Antibody Fv variants against RfbM

Target, archaeal mannose-1-phosphate guanylyltransferase RfbM: MSLVRRDSEVGREQAAGARKTYIQWLIDRRDGAPNFELRKFTLEPGGEIPAHLHPDIEHEQYVLRGEYTITLDGKPYKVGPGTAIFIPANTVHSYRNDGDEPAEFLCIIPRREKYGVVWVEEERGSR

Starting Fv, with heavy (HC) and light (LC) chains each numbered sequentially: VH: EVQLVQSGAEVKKPGESLKISCKGSGYKSKRPSIGWVRQMPGKGLEWMGMIFIEESYTRYSPSFQGQVTISADKSITTAYLQWSSLKASDTAMYYCARVFYLDGQFVVDPWGQGTLVTVSS VL: DIVMTQTPLSSPVTLGQPASISCRSSQSLLSNSGSSRLSWLQQRPGQPPRLLIYKASSRFSGVPDRFSGSGAGTDFTLKISRVEAEDVGVYYCMQFSKLQATFGGGTKVEIK

Here is the predicted structure of the unmutated complex.
Amino acid sequence: MSLVRRDSEVGREQAAGARKTYIQWLIDRRDGAPNFELRKFTLEPGGEIPAHLHPDIEHEQYVLRGEYTITLDGKPYKVGPGTAIFIPANTVHSYRNDGDEPAEFLCIIPRREKYGVVWVEEERGSR
Amino acid sequence: EVQLVQSGAEVKKPGESLKISCKGSGYKSKRPSIGWVRQMPGKGLEWMGMIFIEESYTRYSPSFQGQVTISADKSITTAYLQWSSLKASDTAMYYCARVFYLDGQFVVDPWGQGTLVTVSS
Amino acid sequence: DIVMTQTPLSSPVTLGQPASISCRSSQSLLSNSGSSRLSWLQQRPGQPPRLLIYKASSRFSGVPDRFSGSGAGTDFTLKISRVEAEDVGVYYCMQFSKLQATFGGGTKVEIK
């Protein structure tokens, strides 16, 4: 069945494993979506999603508001509104909002029976 | 400082089961990952597989898929390597090693002291 | 799938002289960031391996500066500028991708 709703009608949750980062499941399997799930992430100032990977899903992301740093395979990118981001499966990635304003992005994932998140132990080299 | 302590040497007969352990301490995070490496007598290093302990997510080298079981007990930060039926060709030194992401790549350090497994009739 | 080939198999060296070890991968080890995902390990006699070099050229914490790594893509070199008695052992190159390590065959460094 078709659906139109505002994101303000969707409750936000703390994103698992993250700091000051929230997720809204805007359209997902509970709405009958067969192939994709659409999510909105909010990174408050100081928000962080630590280094992780997904064995079986890719992400397509689009930045709506604010700026943040996404690190992909060890390379940081400072991104802002209008930026599209593709993250293949098994790619180590992390997010950090070092600014003083909220940042928001959409994230589309393929629908899977189970979603895996594998958190990686991360260190930086000396100096 | 991270330290890995492995269970002691084993002398077994073909067909017997075995489970060896790798206990970690001193981790900076609650998300350790442990790899297992075989070294046959006088030979080089062979990657067997690894486990992300918190998620119980395992990845096996193709050569070892179905030959061993890698598991963990996250409550005591211990990884295990297990055979259901040992063969004489399983005689080797077995190392565990911490796997972590350093400056954008996975590396292995430190290593446990090794567990010598001898399988003979 | 990635094959790591080391040469030489054995490197007898006079104490205080340099040693050079080569490693070639069957596929490029360049990451999206442009660094190469290549590590060097040292295994002293009777001991477990330890990490020496990562990212092809970065020394791991506590590794003496007589050890240096170079190369990119598919061809890599580990150099010991002045071999000491404690440097005797087997050296391995290693790559890690798809959550799986692949090792070179090893190079034995020994004092002649």

All structures and binding effects here, however plausible, are predictions rather than measurements.

The first candidate carries HC Y57W, at a CDR-H2 tyrosine resting against target P55 and V118. When it is introduced into the starting sequence, predicted binding is essentially unchanged. Tryptophan touches the same pair, so the larger ring seems to add little.

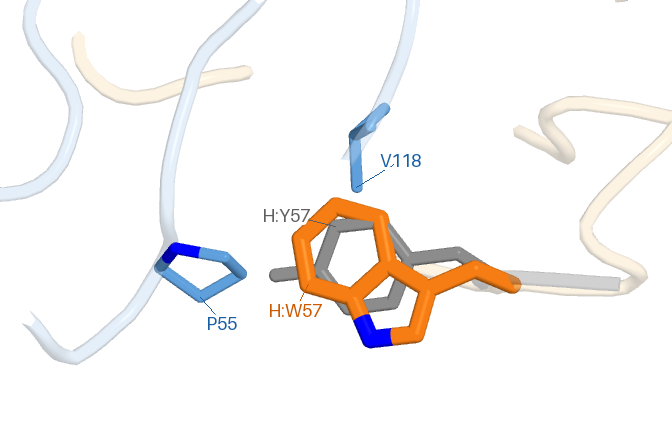
HC Y57W beside target P55 and V118, with the old side chain gray, the new one orange and target residues blue. Dashes in these pictures mark polar contacts in a single prediction; a bond that most other predictions lack is treated as absent in the text.

Next, HC R31L and HC D103Y come together. HC R31 contacts target W119, while HC D103 lies against R124 and hydrogen-bonds to the backbone of E123 and G125. Once both are made, the binder is expected to grip far more loosely than the parent sequence. Neither new residue can be placed reliably, so contacts cannot explain the loss.

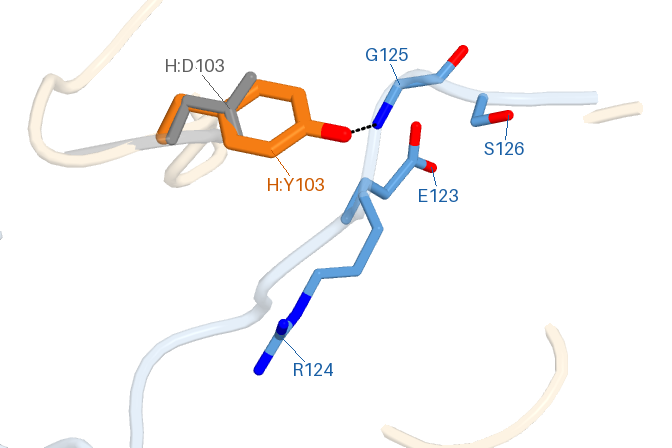
HC D103Y with target E123, R124, G125 and S126.

HC R98H and HC Y101M both alter CDR-H3. The arginine forms salt bridges with target E121 and E123; the tyrosine pairs with their backbone and touches V92, V120 and E122. This candidate is a comparable predicted hit to the parent sequence. Histidine hydrogen-bonds to E121, and methionine loses V92 but keeps the backbone pairing, which may cushion the change.

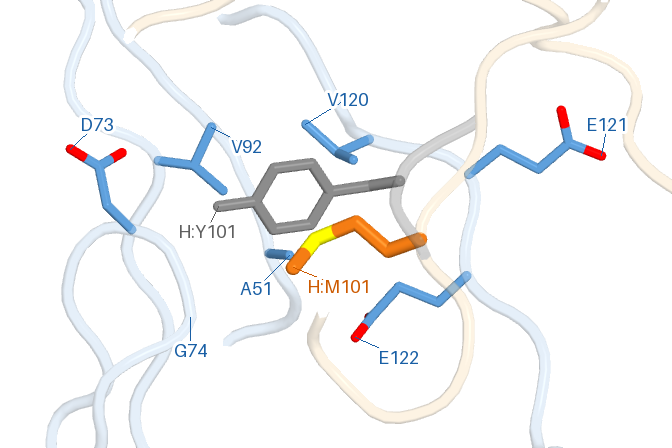
HC Y101M among target V92, V120, E121 and E122.

HC Y27F removes a hydroxyl from a CDR-H1 residue that only grazes target E121. Against the parent sequence, it keeps computed affinity at baseline. Phenylalanine is equally peripheral, which probably explains the indifference.

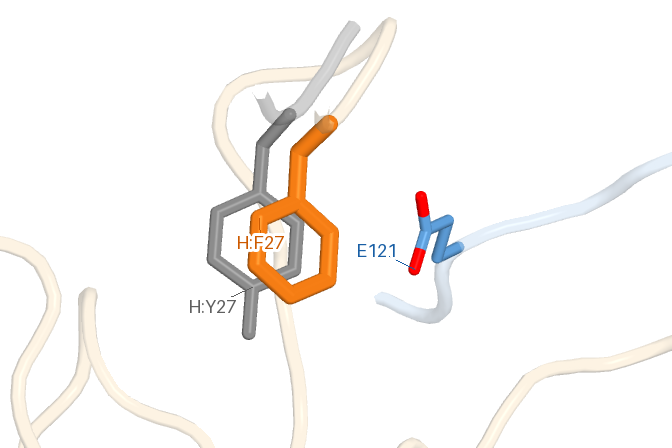
HC Y27F near target E121.

HC F100L and HC Y101N replace adjacent rings, the first against target E121 and E123, the second against V92, V120 and E122. They yield a binder modelled to grip about as firmly as the parent sequence. Leucine touches all three glutamates, while asparagine gives up V92 and retains the backbone bonds. Neither original ring appears essential in this setting.

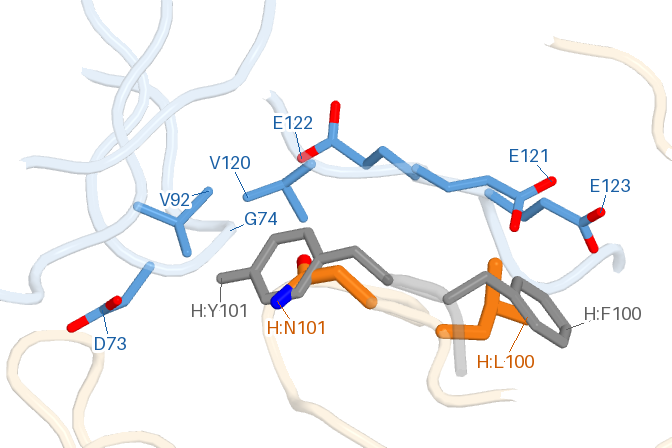
HC F100L and HC Y101N with target V92 and V120 through E123.

The next candidate combines HC F100R, at the ring beside target E121 and E123, with LC S33N, at a CDR-L1 serine touching target K75. With these installed, the Fv is predicted to be a superior binder, and it becomes the parent sequence. Arginine forms a salt bridge with E123 and asparagine stays against K75, though HC Y101 loses its backbone bond to E121. A positive charge plausibly suits this acidic loop, but neither mutation is tested alone.

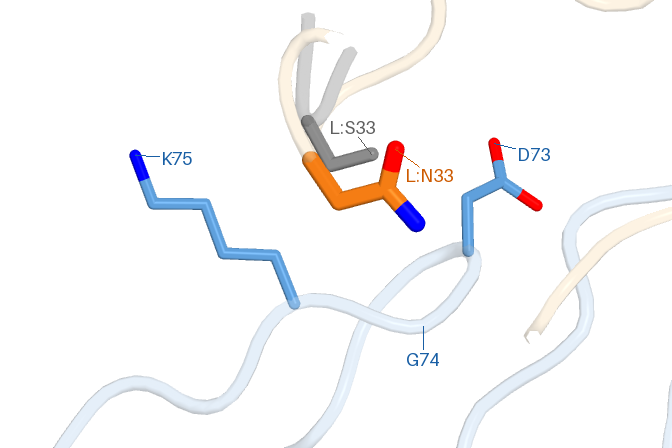
LC S33N beside target D73, G74 and K75.

HC E55R is paired with HC R98M. The glutamate contacts target V118 and hydrogen-bonds to the W119 backbone, while HC R98 now only brushes E123. When both enter the parent sequence, modelled binding stays about the same. HC R55 scarcely reaches W119 and HC M98 has no stable contact, suggesting that the old interactions are dispensable here.

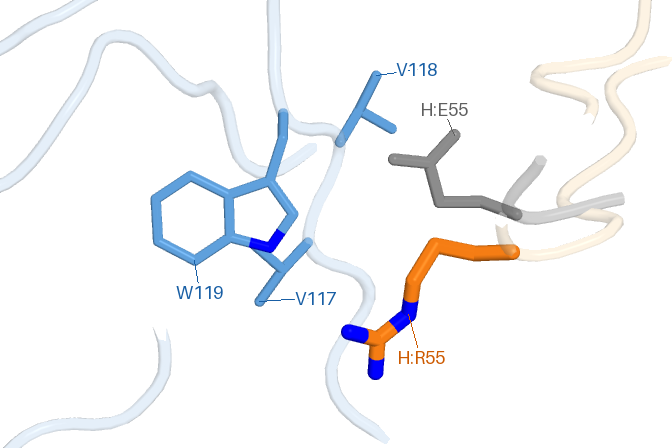
HC E55R with target V117, V118 and W119.

HC R31W and LC N32F put aromatics at positions touching target W119 and D73, respectively. Once they are made, the binder is expected to hold about as tightly as the parent sequence. Tryptophan adds target V120, phenylalanine adds P88 and T91, and LC K98 reaches N90. These gains may be offset as HC S29 loses a hydrogen bond to E121 and HC E55 leaves V118.

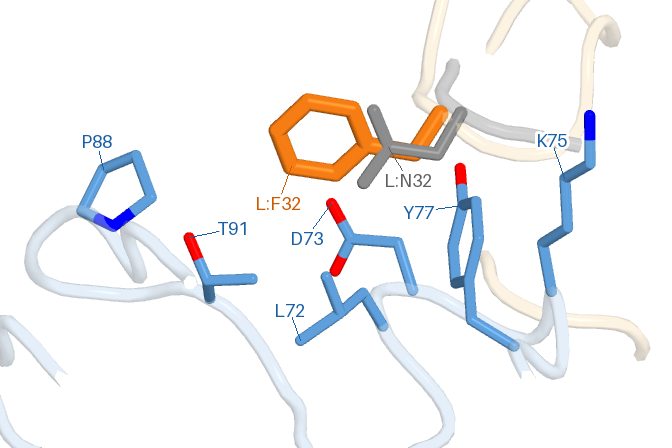
LC N32F among target D73, Y77, P88 and T91.

HC R100Y and LC R37H exchange arginines that form salt bridges with target E123 and D73, respectively. With the parent sequence as baseline, the pair lowers predicted affinity. Tyrosine lies against E121 and E123, and histidine hardly meets D73. Losing two charge pairs likely outweighs the restored backbone bond between HC Y101 and E121, though their individual costs are unresolved.

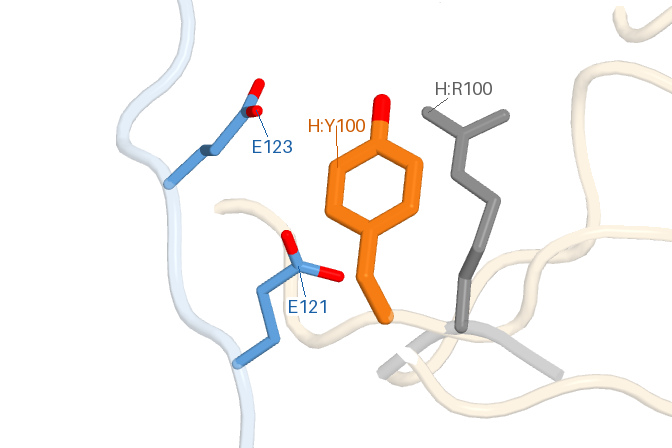
HC R100Y beside target E121 and E123.

HC R31F and HC Y101F follow, the first at the contact with target W119, the second at the tyrosine against V92, V120 and E122. They yield a binder computed to grip more firmly than the parent sequence, and both are carried forward. HC F31 stays on W119, while HC F101 keeps its contacts and, along with LC R37, gains packing against D73. A ring without a hydroxyl may settle more easily beside the valines.

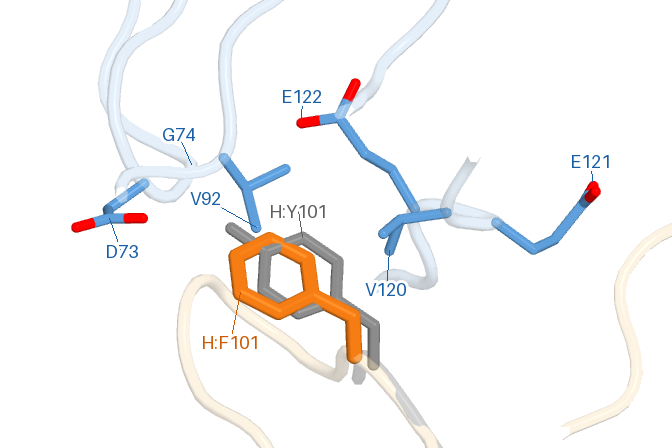
HC Y101F among target D73, V92, V120 and E122.

HC F101Y restores that hydroxyl, alongside LC R37S at the arginine paired with target D73. With both installed, the Fv is predicted to be far inferior to the parent sequence. Tyrosine hydrogen-bonds to the target G74 backbone but leaves D73, serine makes no lasting contact, and LC N32 loses its bond to the L72 backbone. Weaker anchoring around D73 is a likely cause.

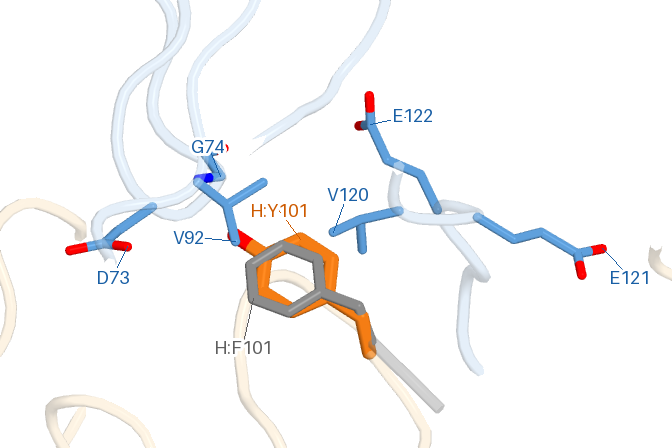
HC F101Y with target D73, G74, V92 and V120.

HC F101Y is then tried alone, at the ring touching target D73, V92, V120 and E122. When it is introduced into the parent sequence, predicted binding weakens. The D73 contact disappears, as do those of HC F31 with W119 and HC S29 with E121, despite new contacts from HC K30 and LC N32. The hydroxyl appears costly, and the larger preceding loss suggests that LC R37 matters too.

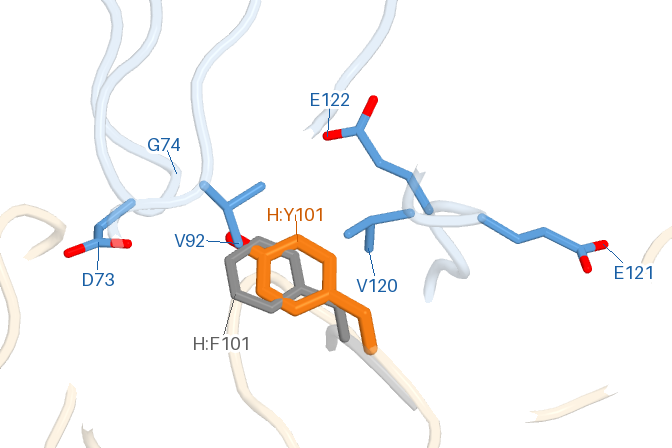
HC F101Y beside target D73, V92, V120 and E122.

LC K98N shortens a CDR-L3 lysine that leans on target N90. Once it is made, the binder is expected to grip more tightly, and this candidate becomes the parent sequence. Asparagine hydrogen-bonds to N90, which LC L99 now also touches. LC N32 gains a hydrogen bond to Y77 and LC N33 one to the D73 backbone, while LC R37 keeps its salt bridge but loses packing. The compact amide probably helps the light chain seat better.

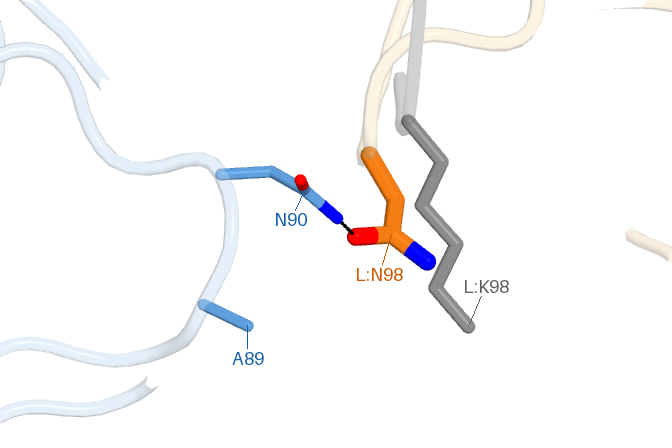
LC K98N next to target A89 and N90.

HC F31L and HC E55N change the ring on target W119 and the glutamate that meets V118 and the W119 backbone. Relative to the parent sequence, they lower computed affinity. Leucine finds no consistent partner, asparagine bonds to the V117 backbone instead, and HC K30 replaces HC S29 against E121. Releasing W119 at both positions may explain the decline.

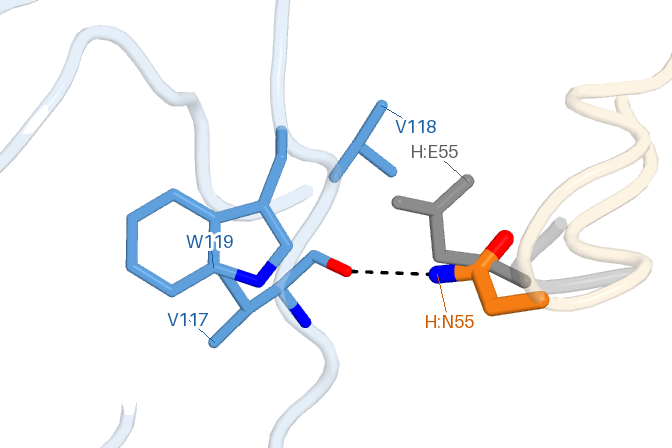
HC E55N with target V117, V118 and W119.

HC F101L puts a branched aliphatic side chain in place of the ring spanning target D73, V92, V120 and E122. It yields a binder modelled to grip far less firmly than the parent sequence. Leucine keeps the backbone bond to E123 but misses D73 and V92. HC F106 gains V120, yet LC N32 and LC N33 lose contacts with L72, Y77 and K75. Phenylalanine may support both the valine patch and CDR-L1. Methionine and asparagine were perhaps tolerated earlier because they replaced the less favorable tyrosine in a different background.

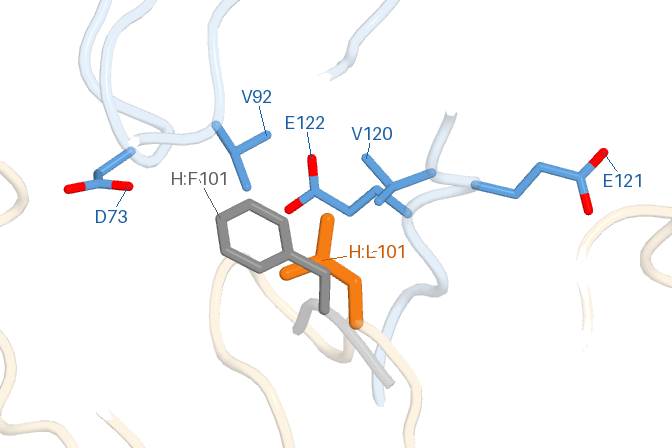
HC F101L among target D73, V92, V120 and E122.

The best design carries HC R31F, HC F100R, HC Y101F, LC S33N and LC K98N, and is predicted to bind far better than the start: VH: EVQLVQSGAEVKKPGESLKISCKGSGYKSKFPSIGWVRQMPGKGLEWMGMIFIEESYTRYSPSFQGQVTISADKSITTAYLQWSSLKASDTAMYYCARVRFLDGQFVVDPWGQGTLVTVSS VL: DIVMTQTPLSSPVTLGQPASISCRSSQSLLSNNGSSRLSWLQQRPGQPPRLLIYKASSRFSGVPDRFSGSGAGTDFTLKISRVEAEDVGVYYCMQFSNLQATFGGGTKVEIK

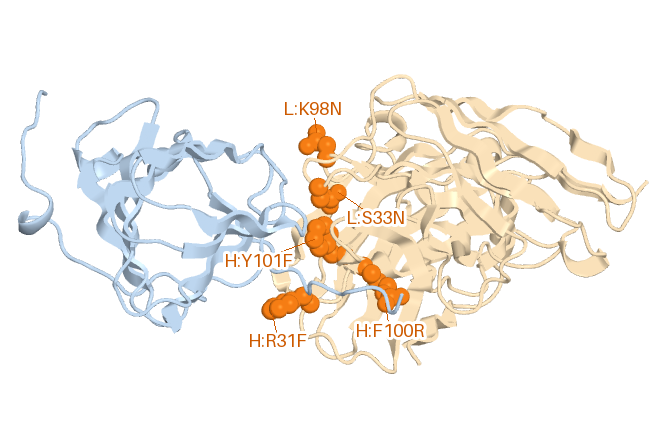
The final complex, with the target pale blue, the binder pale orange and side chains that differ from the start as orange spheres.

The predictions favor a CDR-H3 that follows the target's acidic loop, with HC 101 and HC 103 pairing with the E123 backbone. The clearest preferences are phenylalanine at HC 101, reaching target D73, V92 and V120, and asparagine at LC 98, hydrogen-bonding to N90. Paired mutations also support arginines at HC 100 and LC 37, facing target E123 and D73, and more tentatively phenylalanine at HC 31 against W119 and asparagine at LC 33 near K75.

They disfavor tyrosine or leucine at HC 101, removing those salt bridges, and giving up both contacts to target W119. HC D103 is best retained, although its replacement is never isolated. Extra aromatic bulk at HC 57, or at HC 31 and LC 32 together, brings no predicted gain.